Side-chain swaps in a minibinder against a YbaB/EbfC DNA-binding family protein

The target, a YbaB/EbfC family protein: MYGNTPFGEESTTAELTPDQRKLLRRELSSVAARTRELLPGEFVVGSEITTGVDGPRATVAVQPPVGAVVSADYAVDGEVDIDETEREDLAVGLAASAALQVKEAMHDDRSPTAR

The starting binder, 75 residues long: SIYRRLRRILREFARRIRLRRRRPRPRMRFRVSPVRGRRWSLGFDEDGELYIVFEDGEEDEEEAFEEFLEELLNF

Backbone model:
Amino acid sequence: MYGNTPFGEESTTAELTPDQRKLLRRELSSVAARTRELLPGEFVVGSEITTGVDGPRATVAVQPPVGAVVSADYAVDGEVDIDETEREDLAVGLAASAALQVKEAMHDDRSPTAR
Amino acid sequence: SIYRRLRRILREFARRIRLRRRRPRPRMRFRVSPVRGRRWSLGFDEDGELYIVFEDGEEDEEEAFEEFLEELLNF
Repeated sequence: MYGNTPFGEESTTAELTPDQRKLLRRELSSVAARTRELLPGEFVVGSEITTGVDGPRATVAVQPPVGAVVSADYAVDGEVDIDETEREDLAVGLAASAALQVKEAMHDDRSPTAR
Repeated sequence: SIYRRLRRILREFARRIRLRRRRPRPRMRFRVSPVRGRRWSLGFDEDGELYIVFEDGEEDEEEAFEEFLEELLNF
């Protein structure tokens, strides 16, 4: 699979190899796509791999039409494979959390929960 | 509408979470950010198992869990 970029493997142990990054990016995109399927179109879903001081970090985030962003984060520390079952459950969890974020924002006037 | 499918999935999800409510928490691989105003978050351990993680321990955990489920089911 990774035949045309042989030098990408020299990365430090704290960093992803090109193959690992490609796999993880594809899997995160799959989670994001599934999360979008579960939510109305007003929700914006995206995924990223970032590099922080603690090493690579995988993120899938949902911006609801109202309310704060919800994200699922993994500070990658070895395992980069997210199997199909985990991806489905992650998407459901993100969708559930994002939906609750909207509900919380709609209760923002504190009328029903003031006390 | 669009929420109908999500609502059905959320009901099954909520039922599974209730069955796994609490125990000494394993190490979480994925952490989902908490909804503002909630004292719990979703986590996935290294085996891919889903957990609800409560910060305040066990006091009124069952009531908080029921409130969470009600919020999901009322979508």

The site centres on a target helix whose face runs from V92, G93 and A96 to A99 and L100, with acidic E86 and D89 at one end and K103 and E104 at the other. The P40 loop flanks it on one side and the V70 to Y74 strand on the other. The binder lays its first helix over this face and pairs its first strand with the target's. Structures and effects on binding are all computed by a prediction model, and none is measured. Each round modifies the best design so far, the baseline.

The first round, Y3→L, leaves predicted binding unchanged. In the binder's first helix, the tyrosine has no steady partner, while leucine reaches target M106. That contact brings no evident benefit, so Y3 stays.

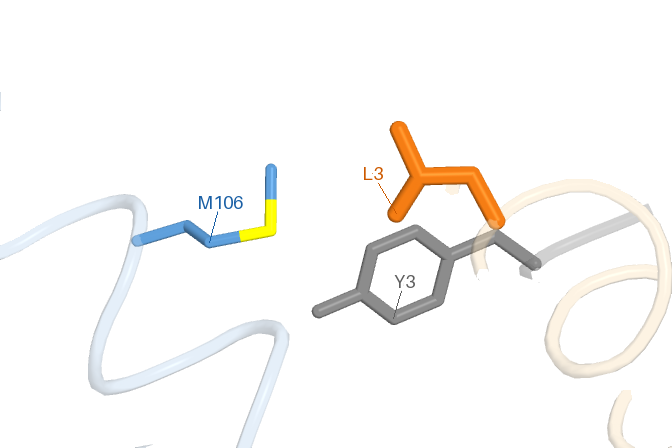
Y3→L beside target M106, with the old binder laid onto the new pose, the old side chain gray, the new one orange and the target blue. Here and below, any dashes link polar atoms that lie close in one sampled model; some don't hold up in repeat predictions, and the text doesn't count them.

R29→K also scores level with the baseline and is set aside. On the binder's first strand, lysine keeps arginine's packing against target Y74 and its salt bridge to E86, adding a hydrogen bond to the D81 backbone. Either positive side chain seems to serve.

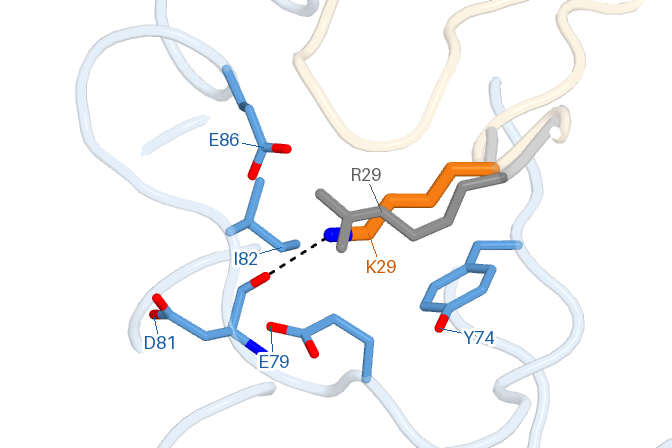
R29→K among target Y74, D81 and E86.

With Y3→L + F44→Y, the predicted effect is neutral, and neither is kept. L3 again meets target M106. On the binder's second strand, F44 rests against target D89 and L90, whereas the more polar tyrosine only grazes L90, at no apparent net cost.

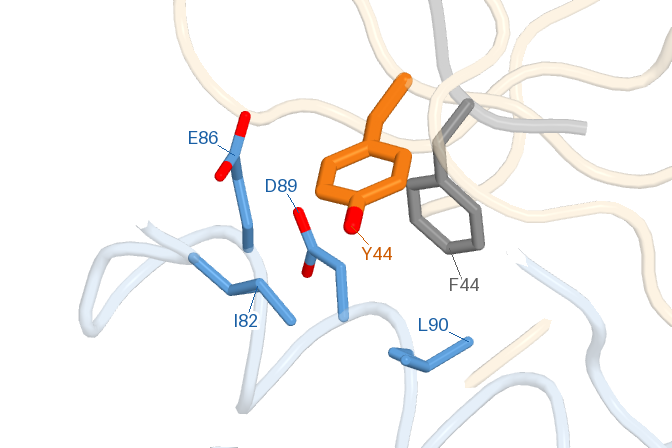
F44→Y near target D89 and L90.

L72→F makes a poorer predicted binder and is dropped. The leucine, in the binder's second helix, sits against target A96 and L100. A rigid ring may be too bulky there, but the variant cannot be placed reliably on the target, so this remains a guess.

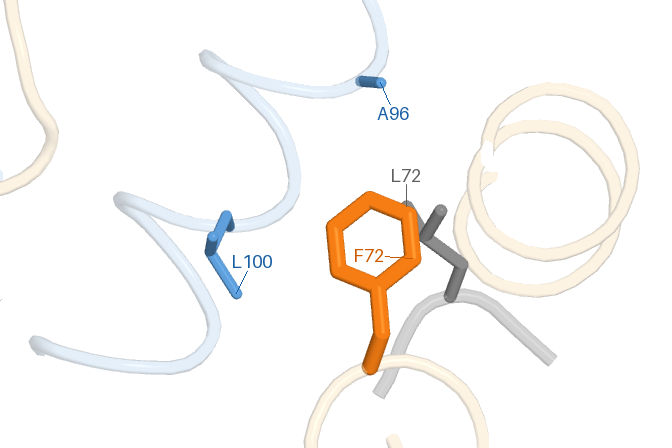
L72→F with target A96 and L100.

On W40→Y + F44→I, the modelled interaction gets much stronger, and the pair enters the baseline. Binder loop residue W40 leans on target L100, while Y40 has no lasting contact; I44 holds target D89 and L90 as phenylalanine did. The whole pose shifts, bringing binder L6, I9 and E12 onto target P40, A95 and V92, respectively, and breaking R29's salt bridge to target E86. The smaller side chains may let the first helix settle more closely, though neither swap can be credited alone.

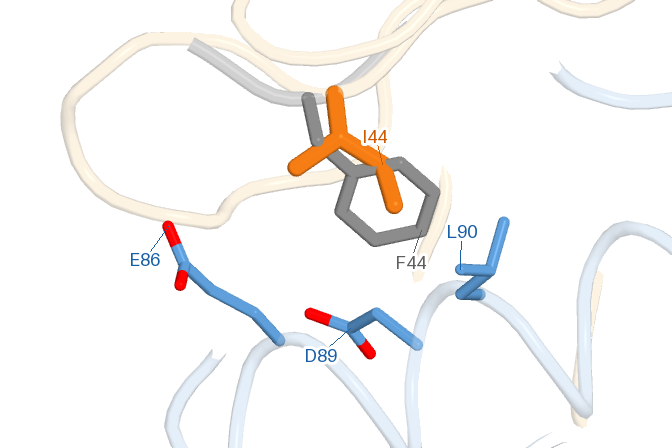
F44→I beside target E86, D89 and L90.

L10→W scores below this new baseline. Leucine, in the first helix, covers target A96, A99 and L100. Tryptophan keeps only the alanines, and binder L6 loses target P40, although binder R36 gains a salt bridge to target E104. The large indole may prop the helix away from a shallow surface, and L10 is retained.

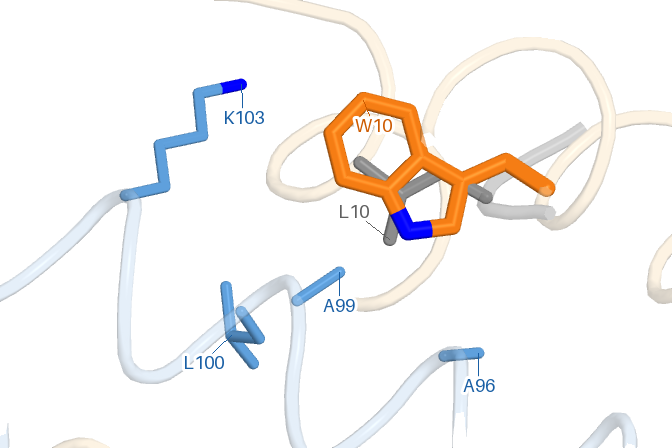
L10→W facing target A96, A99 and L100.

R5→E + L50→F makes no appreciable difference to the prediction and is not adopted. Glutamate stays against target P40 but lacks arginine's hydrogen bond to the L39 backbone. On the binder's third strand, F50 adds target G93 to the D89 contact that leucine makes. The changes may each be minor, or may cancel.

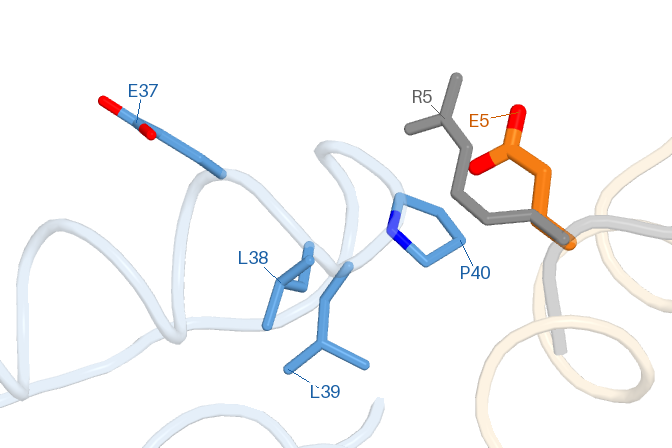
R5→E alongside target E37, L38, L39 and P40.

The F30→N variant is expected to be a much weaker binder and is discarded. From the first strand, phenylalanine spans target A72, L90, G93 and L94, where strand and helix meet. Asparagine reaches only L90, and binder M28 loses target I82. Glycine and alanine probably leave a nonpolar hollow that a ring fills and a short amide cannot.

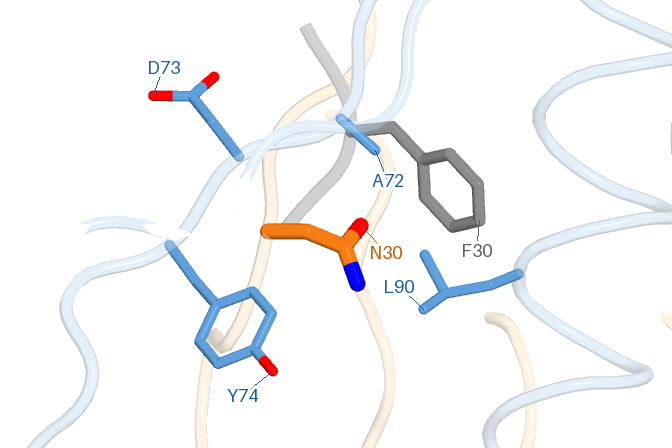
F30→N near target A72, Y74 and L90, with the old binder laid onto the new pose.

For F13→Y, the predicted effect is negative, so phenylalanine stays. This first-helix ring lies across target V92, G93 and A96, and tyrosine gives up V92. The only chemical difference is a hydroxyl, which may find neither room nor a hydrogen-bond partner on this nonpolar patch.

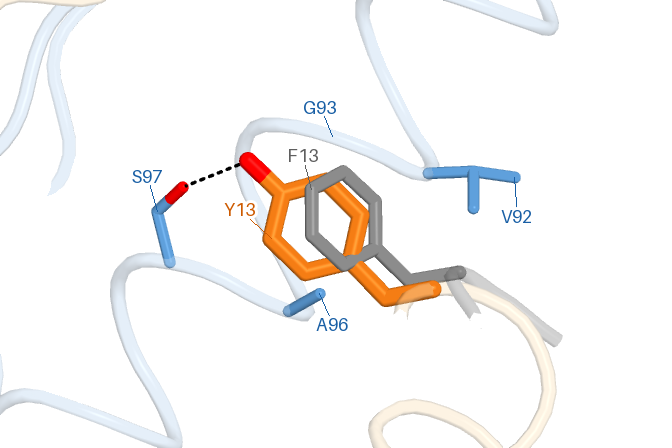
F13→Y over target V92, G93 and A96.

F30→S scores far below the baseline and is rejected. Serine keeps target A72 but loses L90, G93 and L94, and binder M28 again leaves target I82. Two small polar replacements now fare alike, supporting the idea that this position needs hydrophobic bulk.

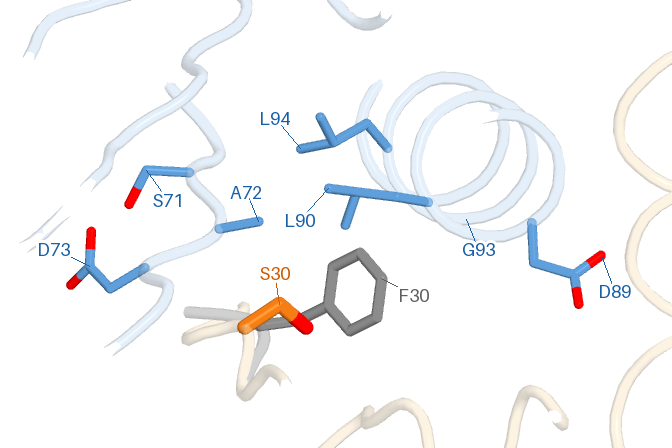
F30→S among target A72, L90, G93 and L94.

After E12→L + V35→D, the modelled interaction is about as strong as before, and the baseline stands. In the first helix, E12 packs against target V92, while leucine just brushes L38 and V92. Binder loop residue V35 only skims target L100 and E104 in this pose, so perhaps little is lost when aspartate makes no steady contact.

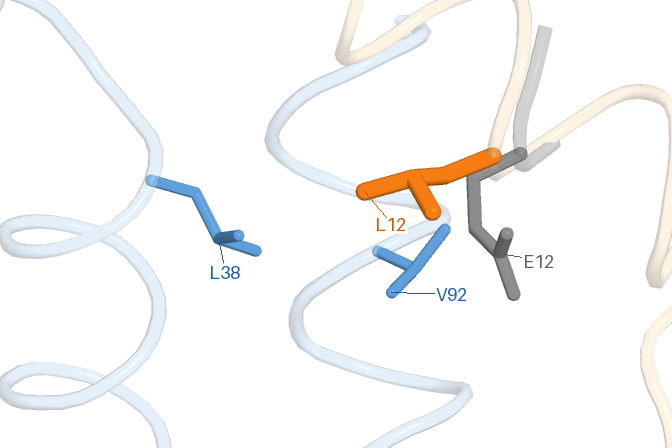
E12→L near target L38 and V92.

I2→Y + L6→F gives a better predicted binder, and both swaps are carried forward. At the start of the first helix, Y2 keeps isoleucine's contact with target P40 and also packs against and hydrogen-bonds to E42. F6 meets the same target residues as leucine: P40, F43, A99 and V102. A polar anchor at the rim or fuller packing of this hydrophobic patch could explain the gain; this round does not separate them.

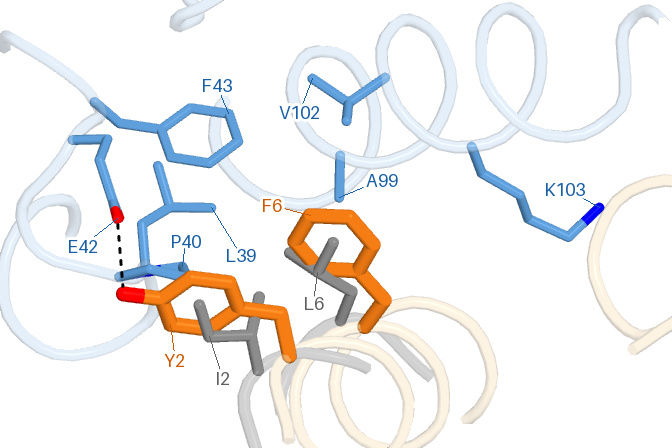
I2→Y and L6→F with target P40, E42, F43, A99 and V102.

With S33→P, the modelled interaction gets stronger, and proline joins the baseline. In the loop after the first strand, serine is only in glancing contact with target A68 and Q101. Proline packs against Q101, while binder V32 gains target V70 and binder R36 makes a backbone hydrogen bond to target E104. Proline restricts the backbone and may hold the loop in a shape that suits the target.

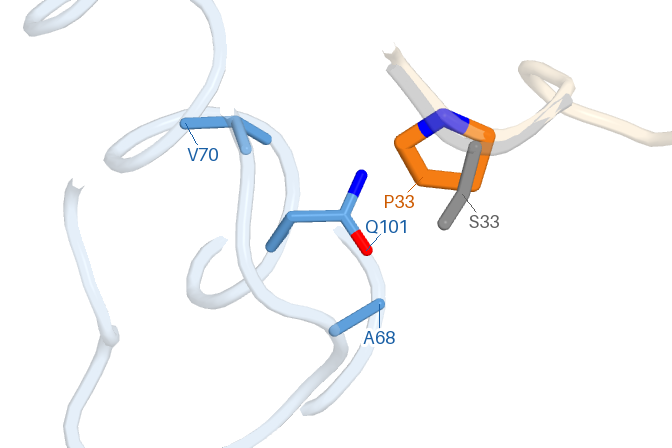
S33→P beside target A68, V70 and Q101.

Y3→K scores about the same and is not kept. The tyrosine now touches target M106, and lysine lets go of it. As the earlier leucine also suggests, this contact seems to count for little.

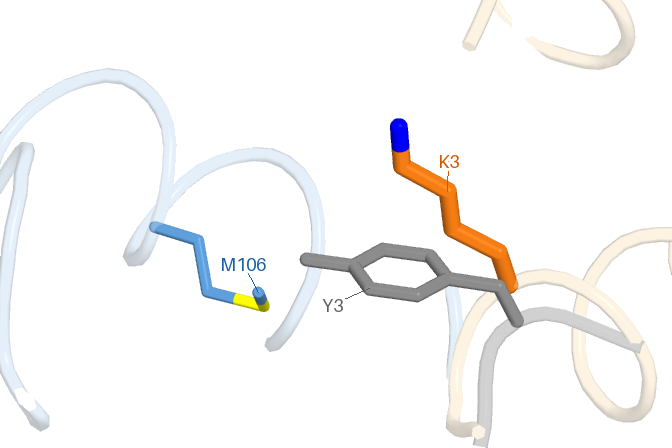
Y3→K near target M106.

The predicted effect of L10→A + R27→K is neutral, leaving the baseline as it is. Alanine loses leucine's contact with target A96, so position 10 seems to tolerate shrinking better than enlargement, unless the other swap compensates. On the first strand, K27 preserves arginine's salt bridge to target E86 and hydrogen bond to the D81 backbone, trading contacts with E79 for packing against Y74 and E86.

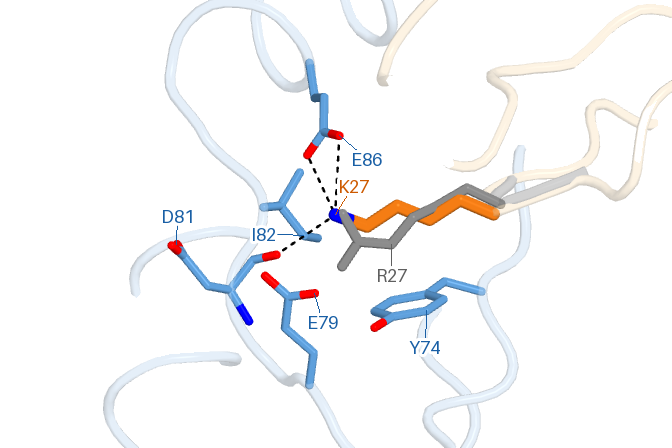
R27→K among target Y74, E79, D81 and E86.

F6→L + R29→F is expected to bind about as well as the baseline, which again stays. Leucine reaches the same hydrophobic patch as F6. Position 29 hydrogen-bonds to target D73 backbone to backbone, which phenylalanine can do as well as arginine. Undoing F6 without a net loss hints that Y2 supplies much of their joint gain, though the accompanying swap leaves that uncertain.

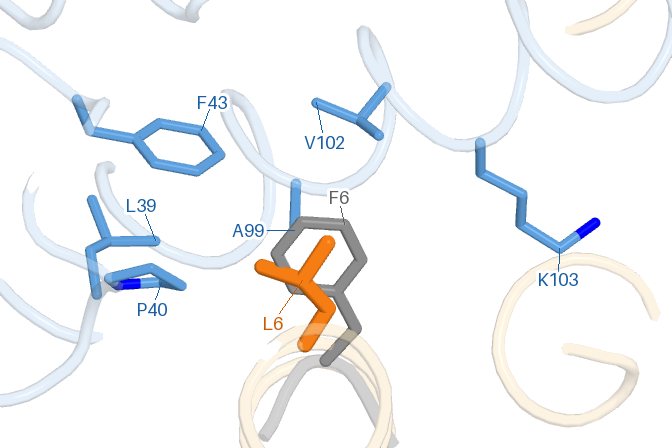
F6→L facing target P40, F43, A99 and V102.

R36→K leaves the modelled interaction essentially unchanged, and arginine remains. Lysine keeps the loop's backbone hydrogen bond to target E104 and adds a salt bridge to D108. Such a bridge at the rim may be worth little in competition with water.

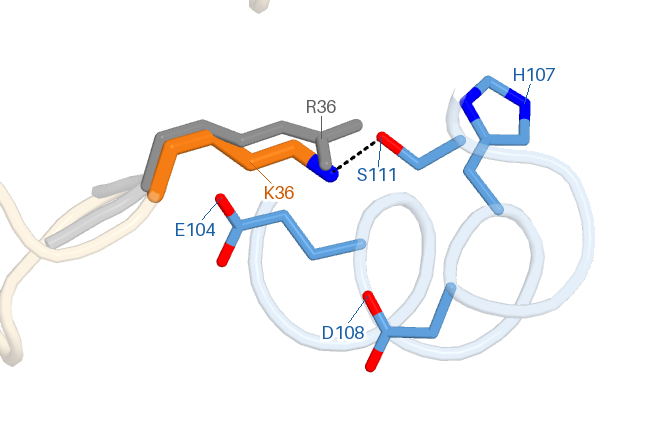
R36→K near target E104 and D108.

The best design overall carries I2→Y + L6→F + S33→P + W40→Y + F44→I. It is a far better predicted binder than the start, with a confidently modelled interface.

Its sequence: SYYRRFRRILREFARRIRLRRRRPRPRMRFRVPPVRGRRYSLGIDEDGELYIVFEDGEEDEEEAFEEFLEELLNF

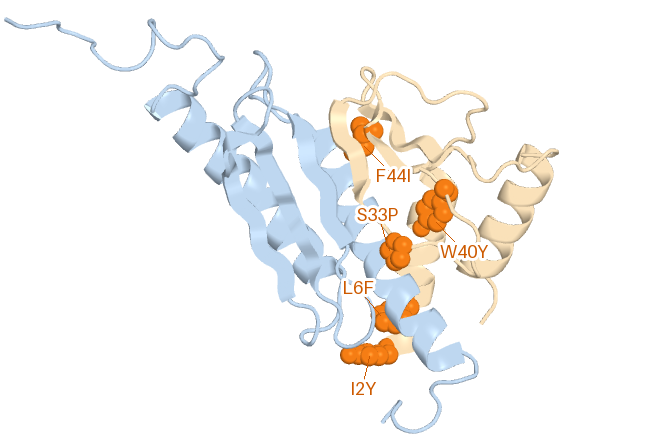
The final complex, with the target pale blue, the binder pale orange and side chains that differ from the start as orange spheres.

The predictions favor a binder that covers the small residues of the target helix with well-fitted nonpolar side chains. Binder F30, between target A72 and L90, is the clearest case, followed by F13 over target V92, G93 and A96. At the target's P40 loop they favor tyrosine at binder position 2, with phenylalanine or leucine at 6. They also favor proline at 33, and Y40 together with I44. Backbone pairing with target S71 and D73, and salt bridges from binder R16 and R27 to target D89 and E86, complete the modelled interface, while binder positions 3, 29 and 36 accept the alternatives tried. The swaps to avoid, by these predictions, are small polar residues at 30, a hydroxyl on the ring at 13, and bulky aromatics in place of the leucines at 10 and 72.